The target was a phospholipase D-like domain-containing protein from Bacteroidales.

Target sequence: MNTILSGQSLVDTLREHCDQATKRIWIASPYIGNFKDVQKIIGGNWMRSHIDFRVLTDVESGFIRHDTYTGFIASPHTEIRSLFNLHAKIYLIDDWCLLTSANLTGMAFSARHEVGQVVSGPEQVVKLFDQWWKKAQAVSSVPPSPSKTVTDKEDSTKYKVLYKLPKYTSGASDQFLKKCDQFKEFASLYESVTGRNQQMVDDGFTLYEEVDYFFNFLYHRHPDKPSKEYTKEVRSLSRRRVKQEILRYFELMSMSYESEEEQWRLDRRNRIRELLPFKAGRSPRKEKIEEVLECLHCLHSYPINKTKILSENDPRSIARAWNKLINAPFINAQLIEEVIGEIKNFGRSSACELIAWYYPEKYPMINLNSESGMRFFGFNI

Starting minibinder sequence: MEDLAIALARLYLGVFGVDEAFVLSFYNPKDPERSKRKLLRMFDRARKRRGMTREEALERARRA

A model of the two together, with the target as the first chain:
Amino acid sequence: MNTILSGQSLVDTLREHCDQATKRIWIASPYIGNFKDVQKIIGGNWMRSHIDFRVLTDVESGFIRHDTYTGFIASPHTEIRSLFNLHAKIYLIDDWCLLTSANLTGMAFSARHEVGQVVSGPEQVVKLFDQWWKKAQAVSSVPPSPSKTVTDKEDSTKYKVLYKLPKYTSGASDQFLKKCDQFKEFASLYESVTGRNQQMVDDGFTLYEEVDYFFNFLYHRHPDKPSKEYTKEVRSLSRRRVKQEILRYFELMSMSYESEEEQWRLDRRNRIRELLPFKAGRSPRKEKIEEVLECLHCLHSYPINKTKILSENDPRSIARAWNKLINAPFINAQLIEEVIGEIKNFGRSSACELIAWYYPEKYPMINLNSESGMRFFGFNI
Amino acid sequence: MEDLAIALARLYLGVFGVDEAFVLSFYNPKDPERSKRKLLRMFDRARKRRGMTREEALERARRA
């Protein structure tokens, strides 16, 4: 069944599909507007490494705004290509396909009467997009600025709003998930270089738990004490030097690793997995909720938040939100935002840490230690 | 106790090329005996991973 979309439902439906995407987001548009508006239209899920994100535009006869080009290439999994005389507007999200009059601009979705057709069985559009993609040229440098005449026509900043662009409030959660993907890339490299610490493997640590320990080790045992530079600087390293540095610090870490000293890490993740999920339809005892909160390192630095979480939320509401998070077949930014919105004083750092404890084989710890460590090895975090 | 920590750090540098500041970071002056035991365990672990006997490590340390 093909569906006609227009007005408010056009942008709202597109955004919803972008937020729920699991495989691909392919966009063809001759004009691509400013990044703030683009983020409202397509959200931030496109940044994920498992999303095949393709942007087809026309930098000669159309444009892509510089801030949008910069925003897109900040994600290493984004590819932008230019096809001369492209004029189609196609939004292909997993198996959902929208053919529309609307360019990827704030003006098109908020200030113009646009129409779109949802295409059933989009295989012909997928094939067409792929054919165009193969002909198109990579946009490997910042494209020329568009003329004022073209931008006044196609992406004006002075327009009367007819339709409200969706809110984009999940940016921090999208960045968290992107950092998880970068951590996984590092962990793959770490494993290929080191083969892992055999004692940690035998003790039952996952790859991501070992890499988390490795970053914790670097933060606390780096030959120079931690500094502002260590916590912020992205080092510029050749591929060969990155591998050499990983191996060097892996050997130092392995020298100091002792099973008894680190057993508490295994005990904590096992305890969280014993406590959760809570039984559906029942209110857990506050002491069980407190036990979970005590496992979250991020709350040790902000103990007032633990107290407020216990006093300002119904235990049943906490249980429902946490169960939703850990039982979800796929954790996206919207789910994280939903859960933190349902529990007063329970923030994103806490939700993200809970995920990492509960799913140590799927989600890593993202914190100051891991961010600093990734930057130290040349990852742009 | 401070002299012992420095001697251990120099042993590590001489045998493994490991920075003295790194080694000394494991030394807690409030518990010097525990620190010494930890550093000796770390030393043995490092030499065994390199296939080095204690005799070989001590000989390398004398030359450093």

No binding measurements enter this account; every structure and every outcome is a prediction.

## Design 1: S25→D

Binder S25, in helix 2, was replaced by aspartate. The serine had hydrogen-bonded to target R221 through both backbone and side chain. The design was predicted to bind far more weakly than the starting sequence, which remained the running best. It could not be placed reliably on the target. Although aspartate can pair with arginine, this site may depend on the particular geometry of a small, neutral hydroxyl.

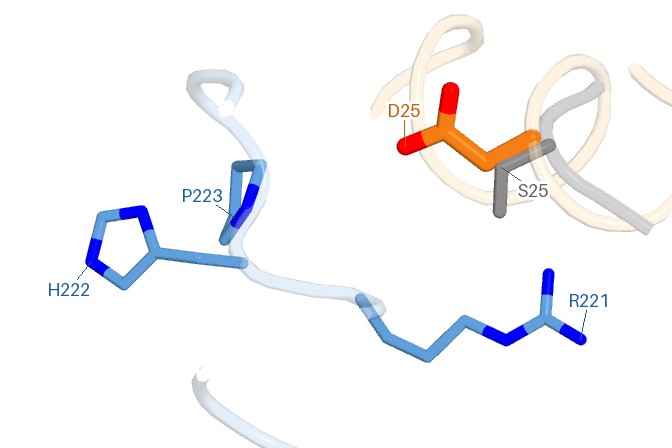
S25→D laid onto the earlier design's pose, with the old side chain gray, the new one orange, and target R221, H222 and P223 blue. Dashes in these pictures mark polar contacts in a single prediction; the text counts only contacts that most of the models share.

## Design 2: R45→M

Methionine replaced binder R45 in helix 3, which had rested against target M255, hydrogen-bonded to its backbone and formed a salt bridge with target E258. Computed binding went down sharply, and the substitution was dropped. No dependable arrangement of the complex emerged. Methionine retains a long, flexible chain, so the missing charge and hydrogen-bond donors were the likely cause.

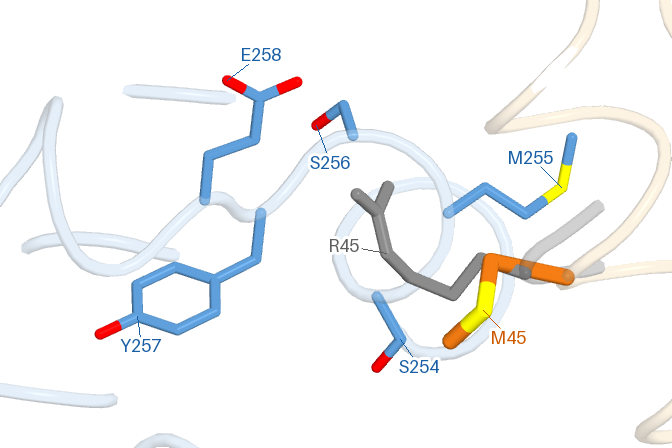
R45→M beside target residues S254 to E258.

## Design 3: R41→L

Binder R41, a helical turn from R45 and also salt-bridged to target E258, became leucine. This design ranked far worse than the running best and was set aside. Its position on the target was uncertain, but leucine cannot pair with a carboxylate, which suggests that the salt bridge mattered.

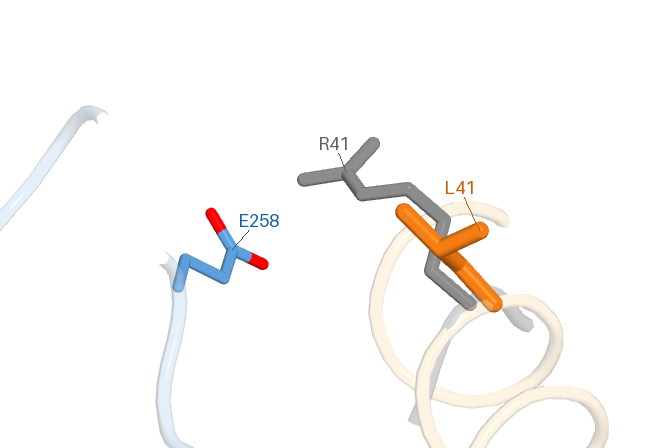
R41→L with target E258.

## Design 4: R41→Y

The same binder arginine, the partner of target E258, was next exchanged for tyrosine. The result was expected to be a much weaker binder and was not kept. No trustworthy contacts could be assigned. Taken with the leucine result, this implied that the position needs positive charge, for which neither bulk nor a hydroxyl compensates.

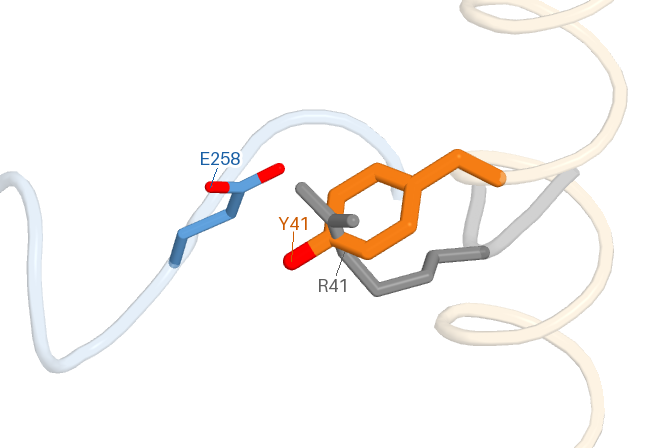
R41→Y with target E258.

## Design 5: S25→P and F26→L

Two neighbours in binder helix 2 changed together: S25, hydrogen-bonded to target R221, became proline, and F26, lying against target R221 and S256, became leucine. The pair was predicted to diminish binding greatly, and neither was retained. The binding mode was unresolved. Proline removes the hydroxyl and may distort the helix, while leucine lacks a flat aromatic face, but their effects could not be separated.

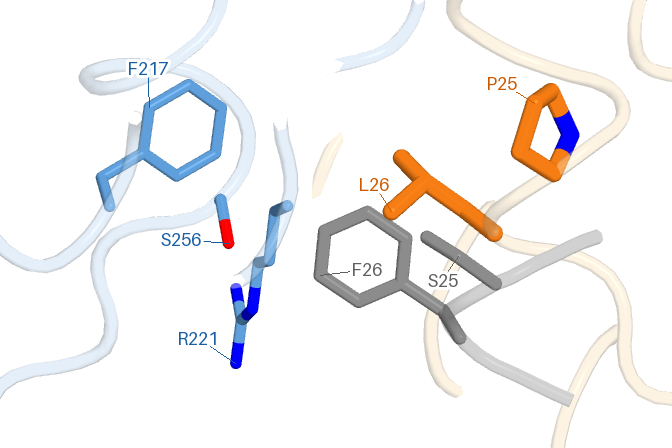
S25→P and F26→L near target F217, R221 and S256.

## Design 6: F26→H

Here binder F26 alone was changed, putting histidine in place of the ring that met target R221 and S256. Computed binding fell far below that of the running best, which stood. The model gave no reliable placement. Histidine is aromatic but smaller and more polar, and it probably makes a poorer surface for an arginine to lie against.

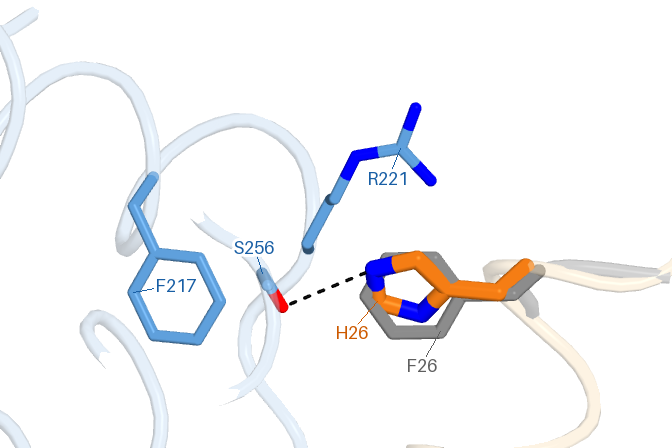
F26→H near target F217, R221 and S256.

## Design 7: K38→E

This substitution reversed the charge of binder K38 in helix 3. The lysine had packed against target E258 and E261, formed salt bridges with both, and hydrogen-bonded to the backbone of target S256. The design ranked far worse and was discarded. Its docking was too uncertain to interpret, though repulsion between the new glutamate and the target's acidic patch is a plausible explanation.

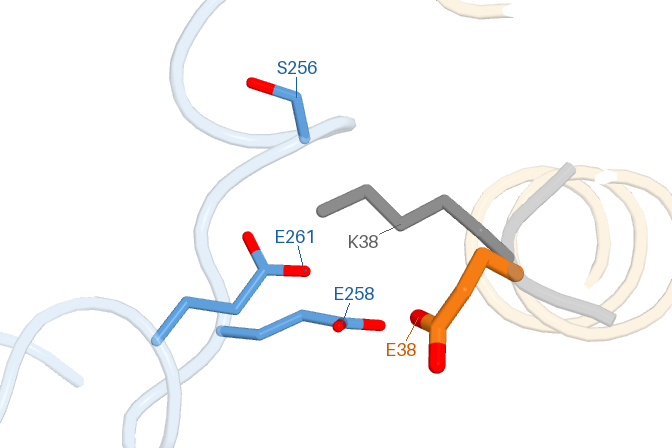
K38→E laid onto the earlier design's pose, with target S256, E258 and E261.

## Design 8: M42→I

Isoleucine took the place of binder M42, a helix 3 residue nestled against target M255 and S256. The variant was predicted to bind much more weakly, so methionine stayed. No well-defined complex was obtained. Both side chains are hydrophobic, which points to shape: a β-branched residue may not follow the surface as a slender methionine can.

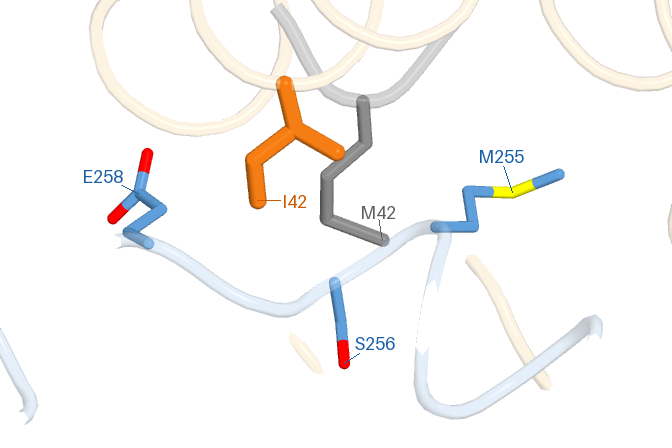
M42→I beside target M255, S256 and E258.

## Design 9: F22→Y

Binder F22, which contacted target F217 and L252 from helix 2, gained a hydroxyl by becoming tyrosine. The design ranked worse than the running best and was not carried forward. The tyrosine's contacts could not be established, but burying a polar group against these nonpolar side chains would probably carry a cost.

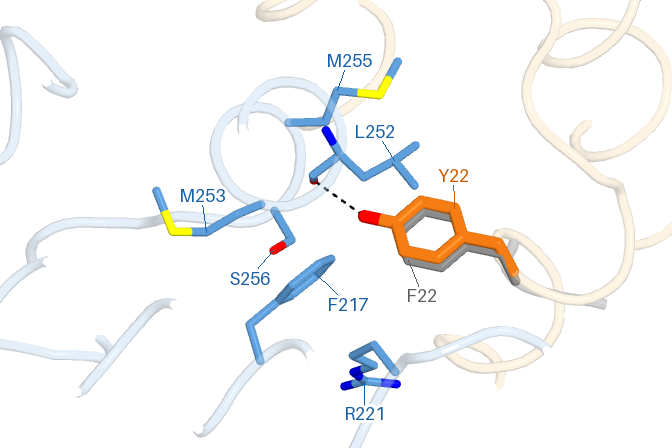
F22→Y among target residues including F217, R221 and L252.

## Design 10: M42→Y

Binder M42, in contact with target M255 and S256, was this time replaced by tyrosine. A far weaker binder was expected from the calculation, and the running best was unchanged. The variant had no convincing position on the target. As with isoleucine, a stiffer side chain may have fitted poorly where methionine could bend.

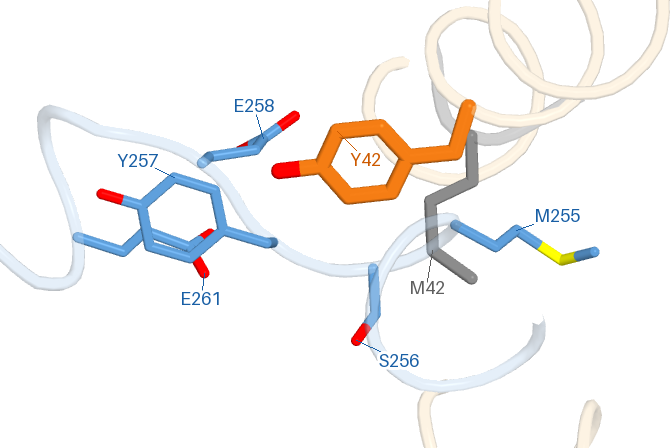
M42→Y laid onto the earlier design's pose, with target M255 to E258 and E261.

## Design 11: R54→Y

Tyrosine replaced binder R54, a helix 4 residue with no persistent contact with the target. The substitution was predicted to boost binding, and this design became the running best. Y54 made no lasting contact either, so the interface does not explain the gain. An effect on the binder's own fold is one possibility.

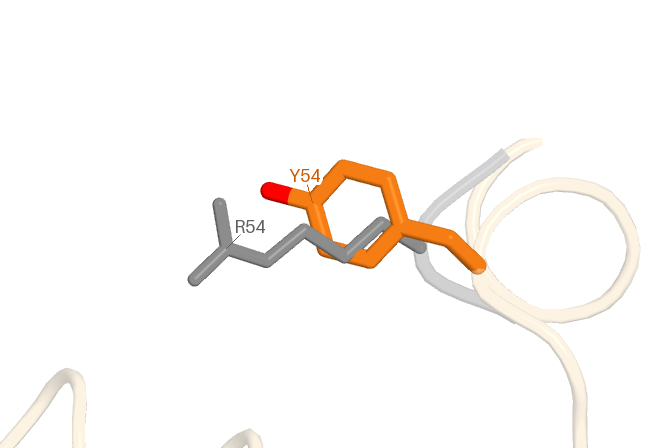
R54→Y, with no target residue close enough to be drawn.

## Design 12: F22→Y and S25→G

On the Y54 background, binder F22 became tyrosine and S25 became glycine. F22 had been touching target P223 as well as F217 and L252, while S25 had kept its hydrogen bonds to target R221. Computed binding went down steeply, and both substitutions were dropped. The complex was not modelled with confidence. Glycine removes the serine hydroxyl and tends to loosen helices, which may have compounded the penalty seen for Y22 alone.

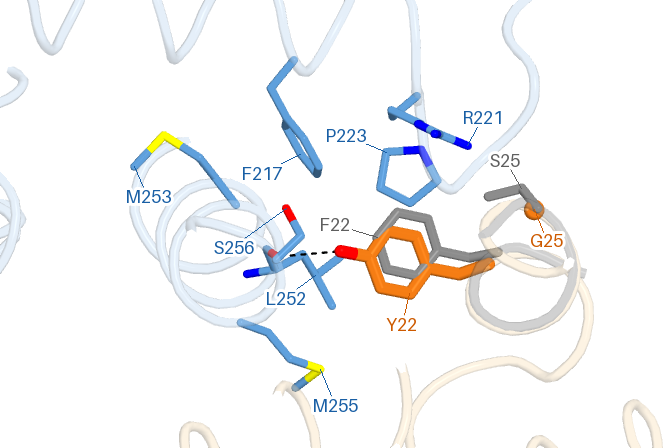
F22→Y and S25→G among target residues including F217, R221, P223 and L252.

## Design 13: L4→E and D44→E

Glutamate was introduced at binder L4 in helix 1 and D44 in helix 3, neither of which consistently touched the target. The design was predicted to bind more tightly and became the running best, carrying both substitutions along with Y54. Neither glutamate formed a stable contact that would account for this. Glutamate suits a helix's amino-terminal end and favours helices more than aspartate does, so either might have steadied the binder, but neither was tested alone.

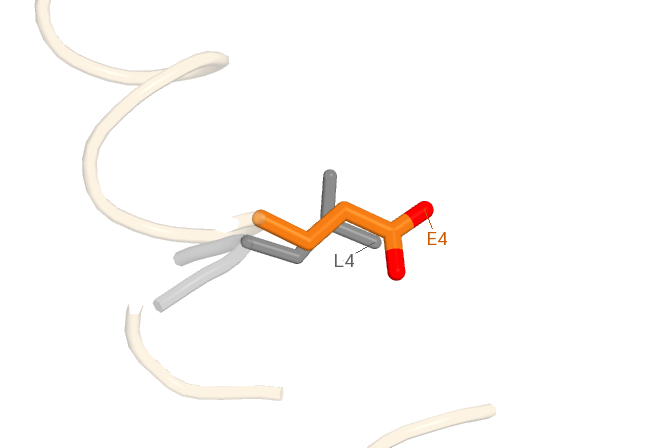
L4→E, with no target residue near enough to be shown.

## Design 14: F22→Y

Tyrosine was tried at binder F22 in the new running best, where the phenylalanine sat against target F217, P223 and L252. The design ranked far worse, and F22 was retained. Y22 kept all of those neighbours and added a hydrogen bond to the backbone of target L252, so the contacts alone do not explain the loss. The new bond may not have repaid the cost of stripping water from the hydroxyl, a reading consistent with both earlier Y22 designs.

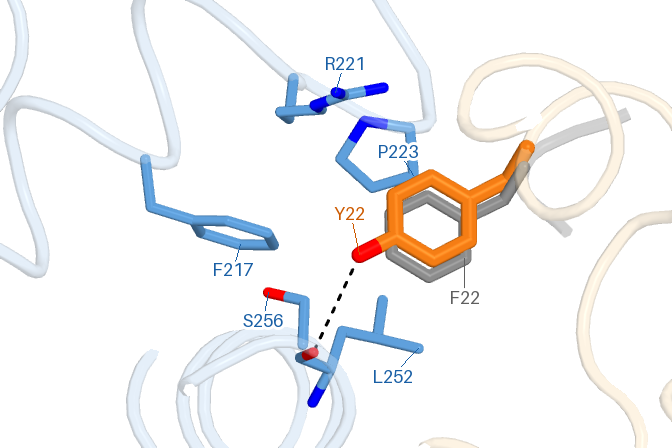
F22→Y with target F217, R221, P223, L252 and S256.

## Design 15: K38→L and R41→H

In binder helix 3, K38 became leucine and R41 became histidine. Both had lain against target E258 and formed salt bridges with it, and K38 had also engaged target E261 and the S256 backbone. Together the substitutions were predicted to diminish binding severely, leaving the running best as it was. No credible binding mode was found. Leucine is uncharged and histidine mostly so, which probably left the acidic patch short of partners, although the share of each is unknown.

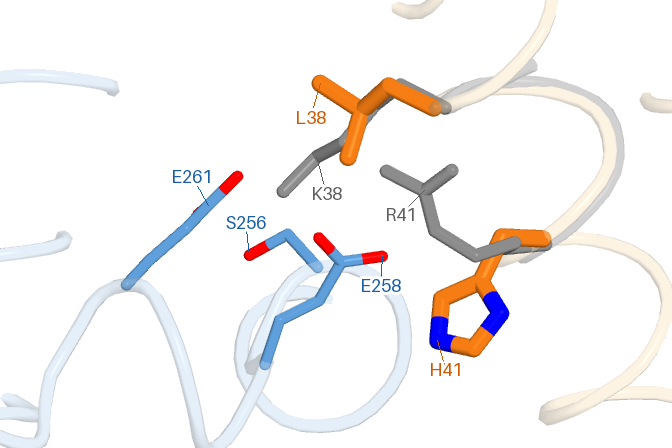
K38→L and R41→H laid onto the earlier design's pose, with target S256, E258 and E261.

## Design 16: Y12→F

Binder Y12, which leaned on target M255 from helix 1, was changed to phenylalanine. Computed binding went up, and the substitution joined the running best. F12 preserved the contact with M255, while binder K38 lost its salt bridge to target E258. The ring was apparently sufficient here, and removing its hydroxyl may have suited the nonpolar methionine.

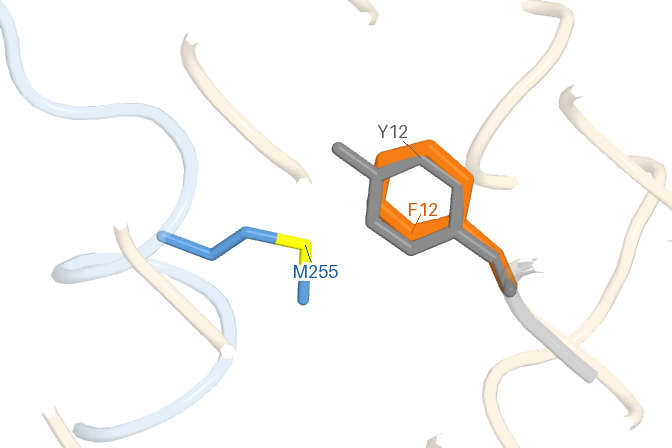
Y12→F with target M255.

## The final design and the target's preferences

Design 16 was the best overall. It combined L4→E, Y12→F, D44→E and R54→Y, ranked far better than the starting sequence, and had a confidently predicted interface.

Final sequence: MEDEAIALARLFLGVFGVDEAFVLSFYNPKDPERSKRKLLRMFERARKRRGMTYEEALERARRA

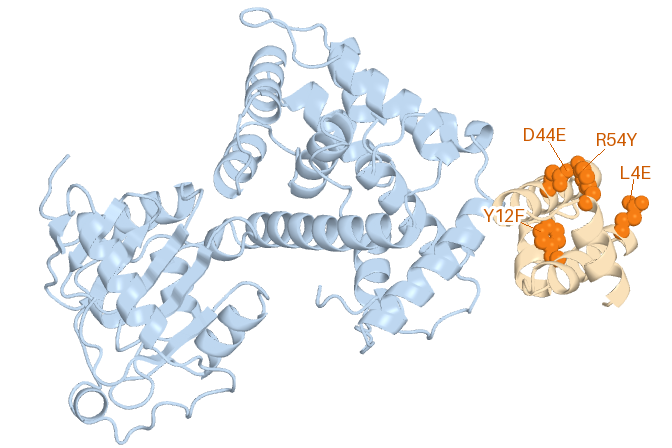
The whole final complex, with the target pale blue, the binder pale orange, and side chains that differ from the start as orange spheres.

The predictions favoured a binder that covers the target's hydrophobic surface with nonpolar side chains. Binder F22 met target F217, P223 and L252, binder V18 spanned target L252 and M255, and binder F12, M42 and A46 also gathered around M255. Phenylalanine was preferred to tyrosine at positions 12 and 22, and flexible methionine to isoleucine or tyrosine at 42. Nearby, target R221 was best served by the small hydroxyl of binder S25 and the phenyl ring of F26.

The predictions also favoured long, positively charged side chains along binder helix 3. In the final model, binder K38 paired with target E261, and binder R41 and R45 with target E258, with R45 also hydrogen-bonding to the target backbone at M255 and Y257. Binder R49 paired with target E251, although, like V18 and A46, it was never varied.

On this computed evidence, the changes to avoid are removing or reversing the charges at binder positions 38, 41 and 45, adding polarity at 22 or 26, and replacing S25 or M42. The predicted gains came from leaving those residues intact, removing a hydroxyl beside target M255, and altering positions outside the interface.